Editing a minibinder against the N-acetyltransferase GCN5

The target is the N-acetyltransferase GCN5 from Bacteroidota.

Target sequence: METKRELYYLLLYNEKIVGCGGINFSDDKTIGKISWDIFHPDYQGKSLGTKLLKHRIDKLNSIDSVQKITVRTSQVAYKFYEKQGFELFEIKKDFWADGFDMYNMKYKRH

Starting binder: LPPLADDVDARLEEEGLTSEQVIEIIIELIRNIAEARPDIALAFPATLPGNREVFMRYEPRDGRRVPRLIVTAPGGRLLRIYELPN

A model of the two together, with the target as the first chain:
Amino acid sequence: METKRELYYLLLYNEKIVGCGGINFSDDKTIGKISWDIFHPDYQGKSLGTKLLKHRIDKLNSIDSVQKITVRTSQVAYKFYEKQGFELFEIKKDFWADGFDMYNMKYKRH
Amino acid sequence: LPPLADDVDARLEEEGLTSEQVIEIIIELIRNIAEARPDIALAFPATLPGNREVFMRYEPRDGRRVPRLIVTAPGGRLLRIYELPN
Repeated sequence: METKRELYYLLLYNEKIVGCGGINFSDDKTIGKISWDIFHPDYQGKSLGTKLLKHRIDKLNSIDSVQKITVRTSQVAYKFYEKQGFELFEIKKDFWADGFDMYNMKYKRH
Repeated sequence: LPPLADDVDARLEEEGLTSEQVIEIIIELIRNIAEARPDIALAFPATLPGNREVFMRYEPRDGRRVPRLIVTAPGGRLLRIYELPN
């Protein structure tokens, strides 16, 4: 049975989707990528995004092939990941759109 | 509306989601959002099955940035654009 590459999580309030977050892998499965973090503004709180991120980090830490955990975000959102133990290592200007830079961050395991 | 509360559950979607299923989930989430803003998408892009990529681009409109989801093939060829609610 073939193992799928992607895992997707939904955050539900009264049967409505109010957020999501996922995991993608590099081709050799040595890098786990936090991806698809989208949260409804009226339901944004530290606990929702934080809980889903911690759950995915725990999941990735349980996978033997995974050596690094990364996330690609922007200059407007990177502090959320920084607070959760990610460290910035690369910036690409205007990557997402004019005025939206890509902030590439890696999780510090310790 | 109730406050952001303990009533919010996380559910893992089953393995084997198609790219169309993932995109439909994201569109429904954004449909539930009255105003799409740059800070609603904390982490993009993602790889879909078949090595497709989906990312959000913002288009200026009436003094606001309006989001669109863009799907590309390997190598960057445009496959689809989804207009998002604003």

All structures here were computed rather than measured, as was every verdict on whether an edit strengthened, weakened or preserved binding.

Round 1 made L12M and L48F on two binder strands, and predicted affinity stayed about the same. Both edits kept a hydrophobic side chain, but neither this variant nor the start could be placed reliably on the target. The start remained the parent, the best design so far and the basis for further edits.

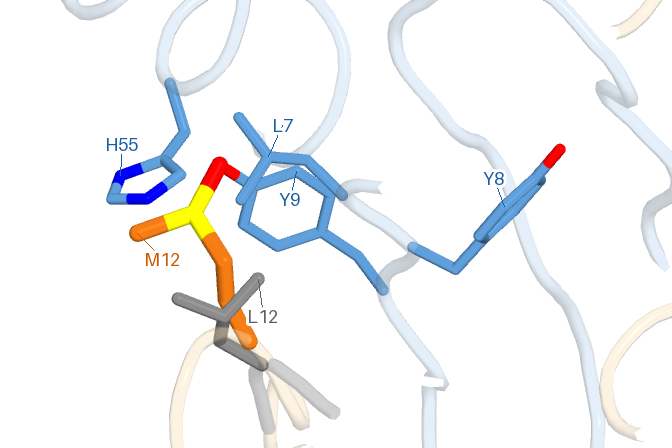
L12M with target Leu7, Tyr8, Tyr9 and His55; old side chains are gray, new ones orange and target residues blue. In every panel, a dashed line is a polar contact in that particular model; only those that persist from model to model count as bonds in the text.

Round 2 paired L4E with R65D, and predicted affinity decreased. Both put acids into binder loops, but with the binding mode still uncertain, no contact could explain the loss.

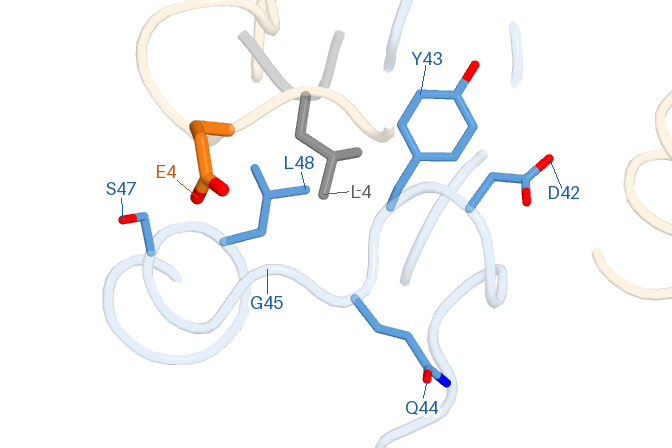
L4E with target residues Asp42 to Gly45, Ser47 and Leu48.

With E13K and F44M in round 3, predicted affinity was essentially unchanged. Reversing a loop charge and removing an aromatic ring from the second strand still gave no dependable complex, so the parent was kept.

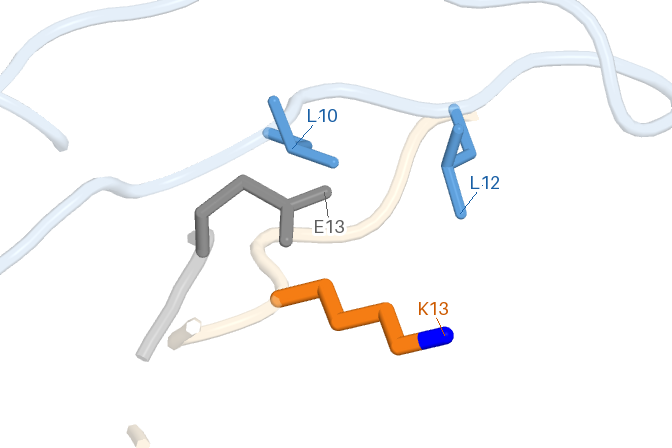
E13K with target Leu10 and Leu12, the old binder overlaid on the new pose.

Round 4 brought A41S and N51D, and predicted affinity increased. The binder now adopted a credible pose. Its loop residue Ser41 rested against target Phe100, while Asp51, on its third strand, formed a salt bridge with target Arg5 but also lay near the like-charged Asp27. Either edit could have been responsible, and both went into the new parent.

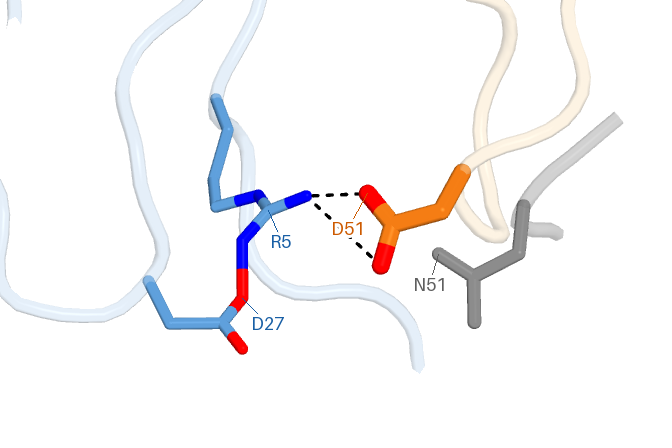
N51D with target Arg5 and Asp27.

L12R, in round 5, decreased predicted affinity. Leu12 on the binder's first strand had packed against target Leu7 and Tyr9, and with arginine there the pose became uncertain. That greasy patch probably suits a hydrocarbon side chain better than a charge that needs water.

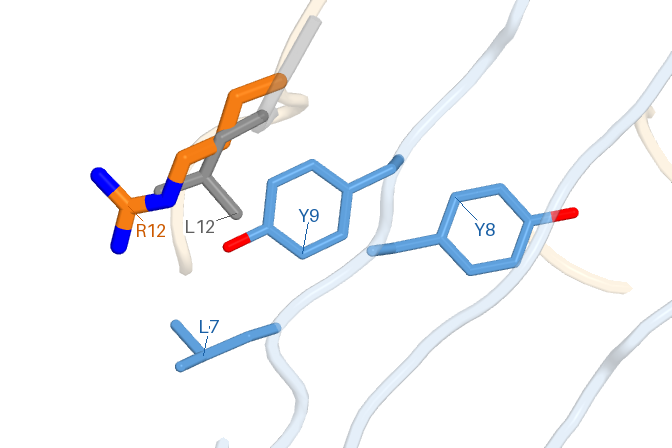
L12R with target Leu7, Tyr8 and Tyr9.

Round 6 tried L29M, and predicted affinity decreased. From the binder's helix, Leu29 had lain across target Ile17, Val18, Gly19, Cys20 and Ile38. Methionine left no trustworthy pose. It is also hydrophobic, so its longer, more flexible shape was the likelier problem.

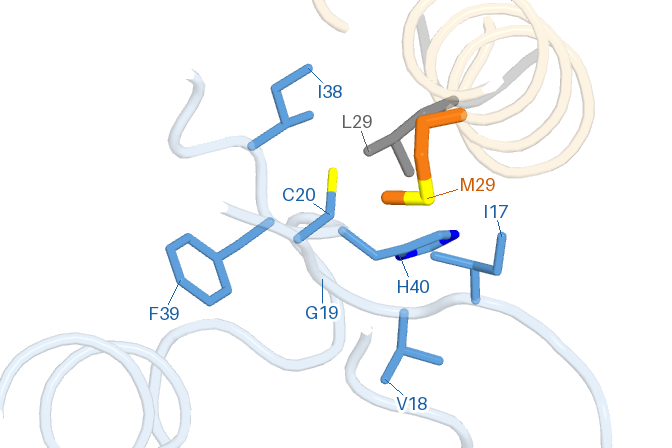
L29M with target Ile17 to Cys20 and Ile38 to His40.

Round 7 combined E13L and S41H, for a decrease in predicted affinity. Binder Leu13 kept the glutamate's backbone hydrogen bond with target Tyr8 and its packing on Leu10, and added packing on Tyr8. His41, however, had no stable partner where serine had met target Phe100. Binder contacts with target Pro41 and Trp36 also disappeared while others formed, so neither edit could be singled out.

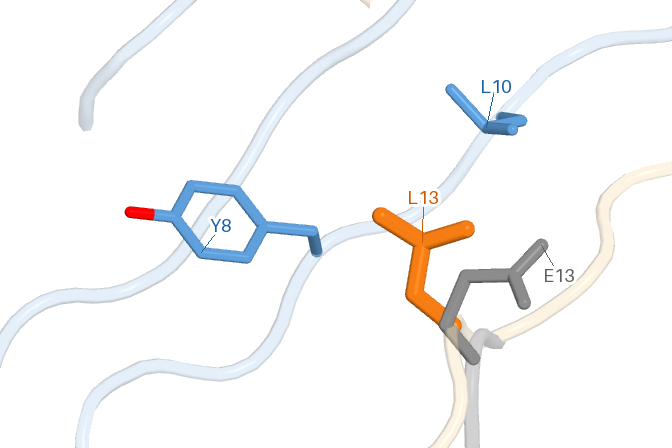
E13L with target Tyr8 and Leu10.

After E15Q and R57D in round 8, predicted affinity decreased. Binder Glu15 had only grazed target Lys4, whereas Arg57, on the third strand, had lain against target Trp96 and hydrogen-bonded to its backbone. The variant could not be docked with confidence. Aspartate lacks arginine's reach and hydrogen-bond donors, making R57D a plausible cause, though it was never tested alone.

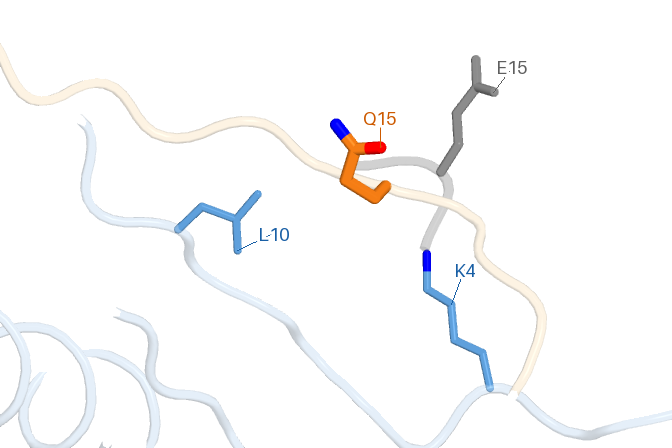
E15Q with target Lys4 and Leu10, the variant overlaid on the earlier design's pose.

Round 9 made A46V, and predicted affinity increased sharply. Local contacts did not explain this: on the binder's second strand, alanine had packed against target Trp36, and valine hardly reached it. Elsewhere, binder Leu4 gained target Leu52, and Glu28 and Asn32 engaged target Ile17, while some contacts with target Pro41, Trp96 and Trp36 were lost. Valine favors strand geometry and may have changed how the whole binder sat. This became the parent.

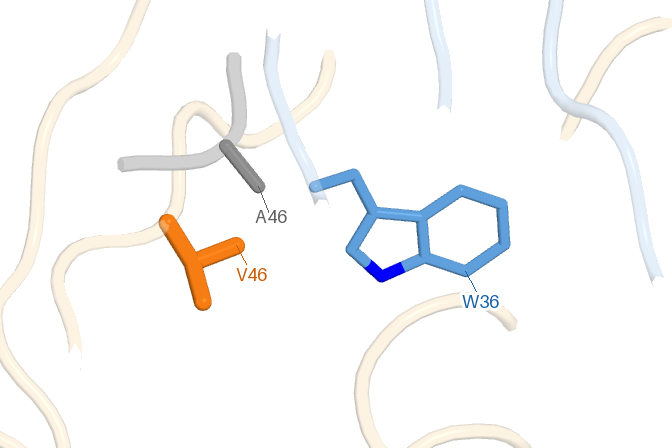
A46V with target Trp36.

Round 10 introduced I33M and D51N, and predicted affinity increased. On the binder's helix, Met33 kept isoleucine's contacts with target His40 and Pro41 and extended to Phe39, plausibly through its greater length. Restoring Asn51 traded the aspartate's salt bridge, by then with target Lys33, for a hydrogen bond to the backbone of target Phe25. Binder Ile40 also regained target Pro41, and binder Leu48 made a backbone hydrogen bond to target Asn24. The credit could not be divided, and both edits were carried forward.

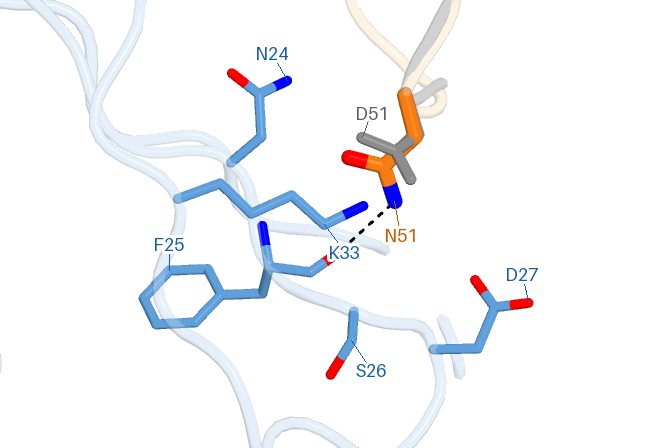
D51N with target Asn24, Phe25, Ser26, Asp27 and Lys33.

D7M and L29V came in round 11, where predicted affinity decreased. Binder Asp7 had packed on target Tyr13 and formed a salt bridge with Lys46; methionine gave up both and lay against target Leu12. The shorter Val29 kept target Gly19 and Ile38 and picked up Cys20, but lost Ile17 and Val18. Binder Leu4 also left its usual site. Either the lost charge pair or the reduced reach could have mattered.

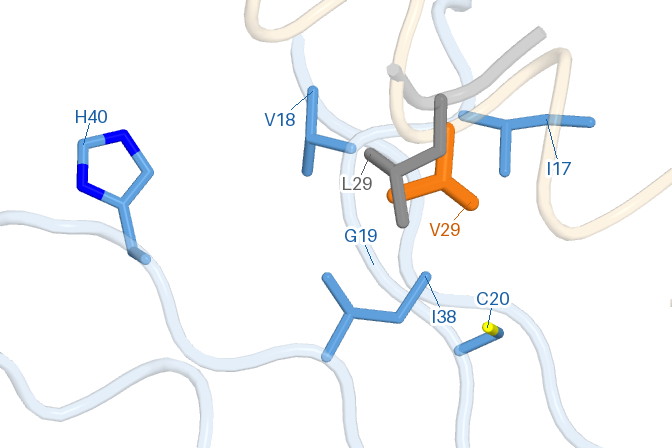
L29V with target Ile17 to Cys20, Ile38 and His40.

In round 12, E53Y decreased predicted affinity steeply. Glu53, on the binder's third strand, had packed against target Arg72 and Trp96 and formed a salt bridge with the arginine. Tyrosine still touched Trp96 and hydrogen-bonded to Arg72, but offered no charge. The binder shifted, making new contacts at target Arg5 and Glu6 while its Leu4 lost target Leu11, Lys51 and Leu52. The salt bridge may therefore have helped hold the whole pose.

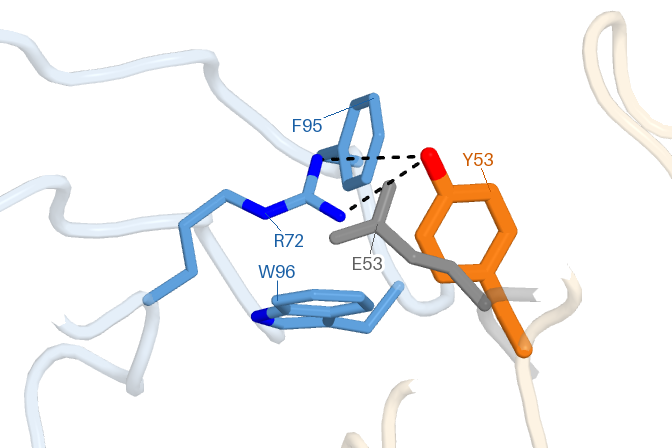
E53Y with target Arg72, Phe95 and Trp96.

Round 13, with D9E and V54L, left predicted affinity about level. Binder Glu9 preserved the backbone hydrogen bond with target Leu12, as expected of a bond needing no particular side chain, and added packing on that residue. Binder Leu54, like valine, only brushed target Trp96. Both strand positions seemed to tolerate a slightly longer residue, and the parent stayed as it was.

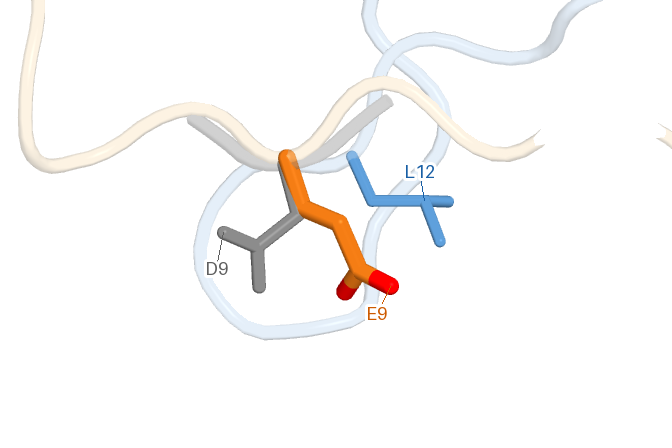
D9E with target Leu12.

Round 14 tested L4E alone, and predicted affinity decreased. In the binder's N-terminal loop, Leu4 had nestled against target Leu11, Lys51 and Leu52, with a backbone hydrogen bond to Lys51. Glutamate made only a salt bridge with that lysine, and binder Val8, Ile25 and Thr47 lost contacts too. An exposed charge pair was apparently a poor trade for hydrophobic packing.

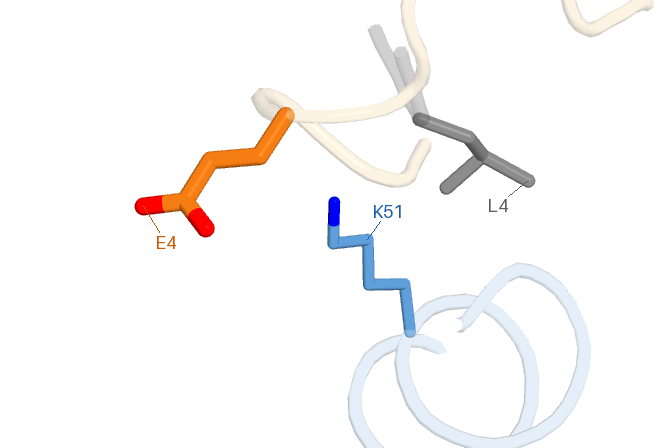
L4E with target Lys51, the old binder overlaid on the new pose.

Round 15 joined L4S with E53A, and the decrease in predicted affinity was large. Binder Ser4 held no lasting contact, and Ala53 kept target Trp96 but lost Arg72. The pose moved, pulling binder Asp7 off target Tyr13 and Val8 off target Lys46 and Leu48. This agreed with the single edits at both positions, although each edit's share was unknown.

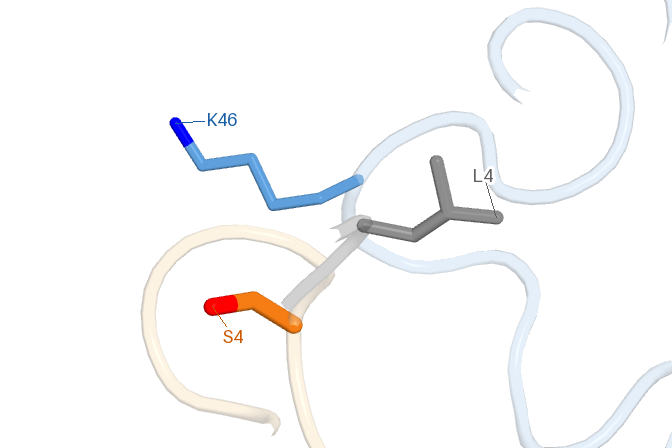
L4S with target Lys46, the old binder overlaid on the new pose.

Round 16 made L1F and P49H, and predicted affinity decreased. Binder Leu1 had rested on target Tyr9, while phenylalanine found no steady partner. On the binder's second strand, Pro49 had packed against target Tyr8; histidine instead touched target Glu6 and hydrogen-bonded to the backbone of Lys4. Binder Leu4 and Ile25 also lost packing. The new polar contacts may not have repaid the hydrophobic ones, but the edits were not separated.

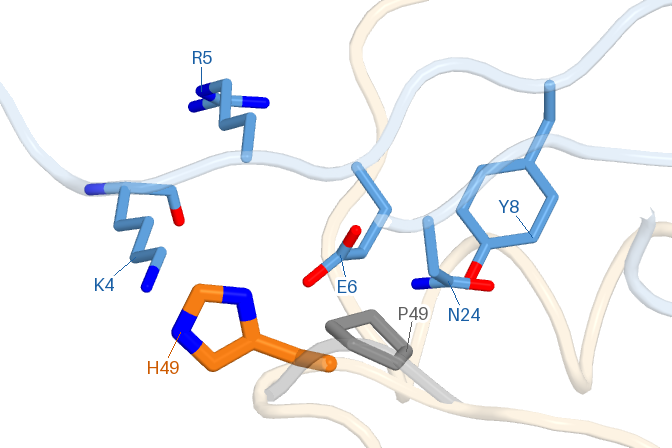
P49H with target Lys4, Arg5, Glu6, Tyr8 and Asn24.

The best design was the one from round 10, with a confidently modelled interface and predicted affinity far above that of the start. It carried I33M, A41S and A46V, position 51 having returned to asparagine.

Final binder: LPPLADDVDARLEEEGLTSEQVIEIIIELIRNMAEARPDISLAFPVTLPGNREVFMRYEPRDGRRVPRLIVTAPGGRLLRIYELPN

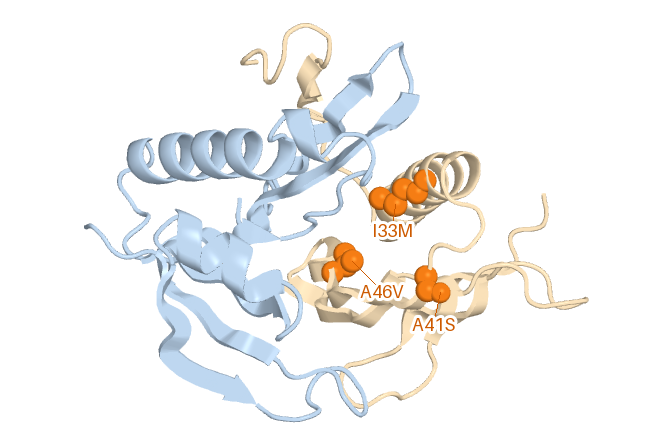
The final complex, with the target pale blue, the binder pale orange and side chains that differ from the start shown as orange spheres.

The predictions favor a binder that pairs its backbone with the target's strand at Tyr8, Leu10 and Leu12, using binder positions 13, 11 and 9, and surrounds that pairing with well-fitted hydrophobic side chains. They favor leucine at binder position 4 for target Leu11 and Leu52, at 12 for target Leu7 and Tyr9, and at 29 for target Ile17 to Gly19 and Ile38. Valine is preferred to alanine at binder position 46, despite making little direct contact.

Among charges, the best supported is binder Glu53 opposite target Arg72. Binder Asp7 against target Lys46, Met33 against target Phe39 to Pro41, Pro49 against target Tyr8 and a neutral Asn51 also look worth keeping, though their evidence came from paired edits.

The predictions argue against charged residues at binder positions 4 and 12, reshaping Leu29 and removing the acid at 53. They also caution against counting any new salt bridge or hydrogen bond as progress when it displaces existing packing.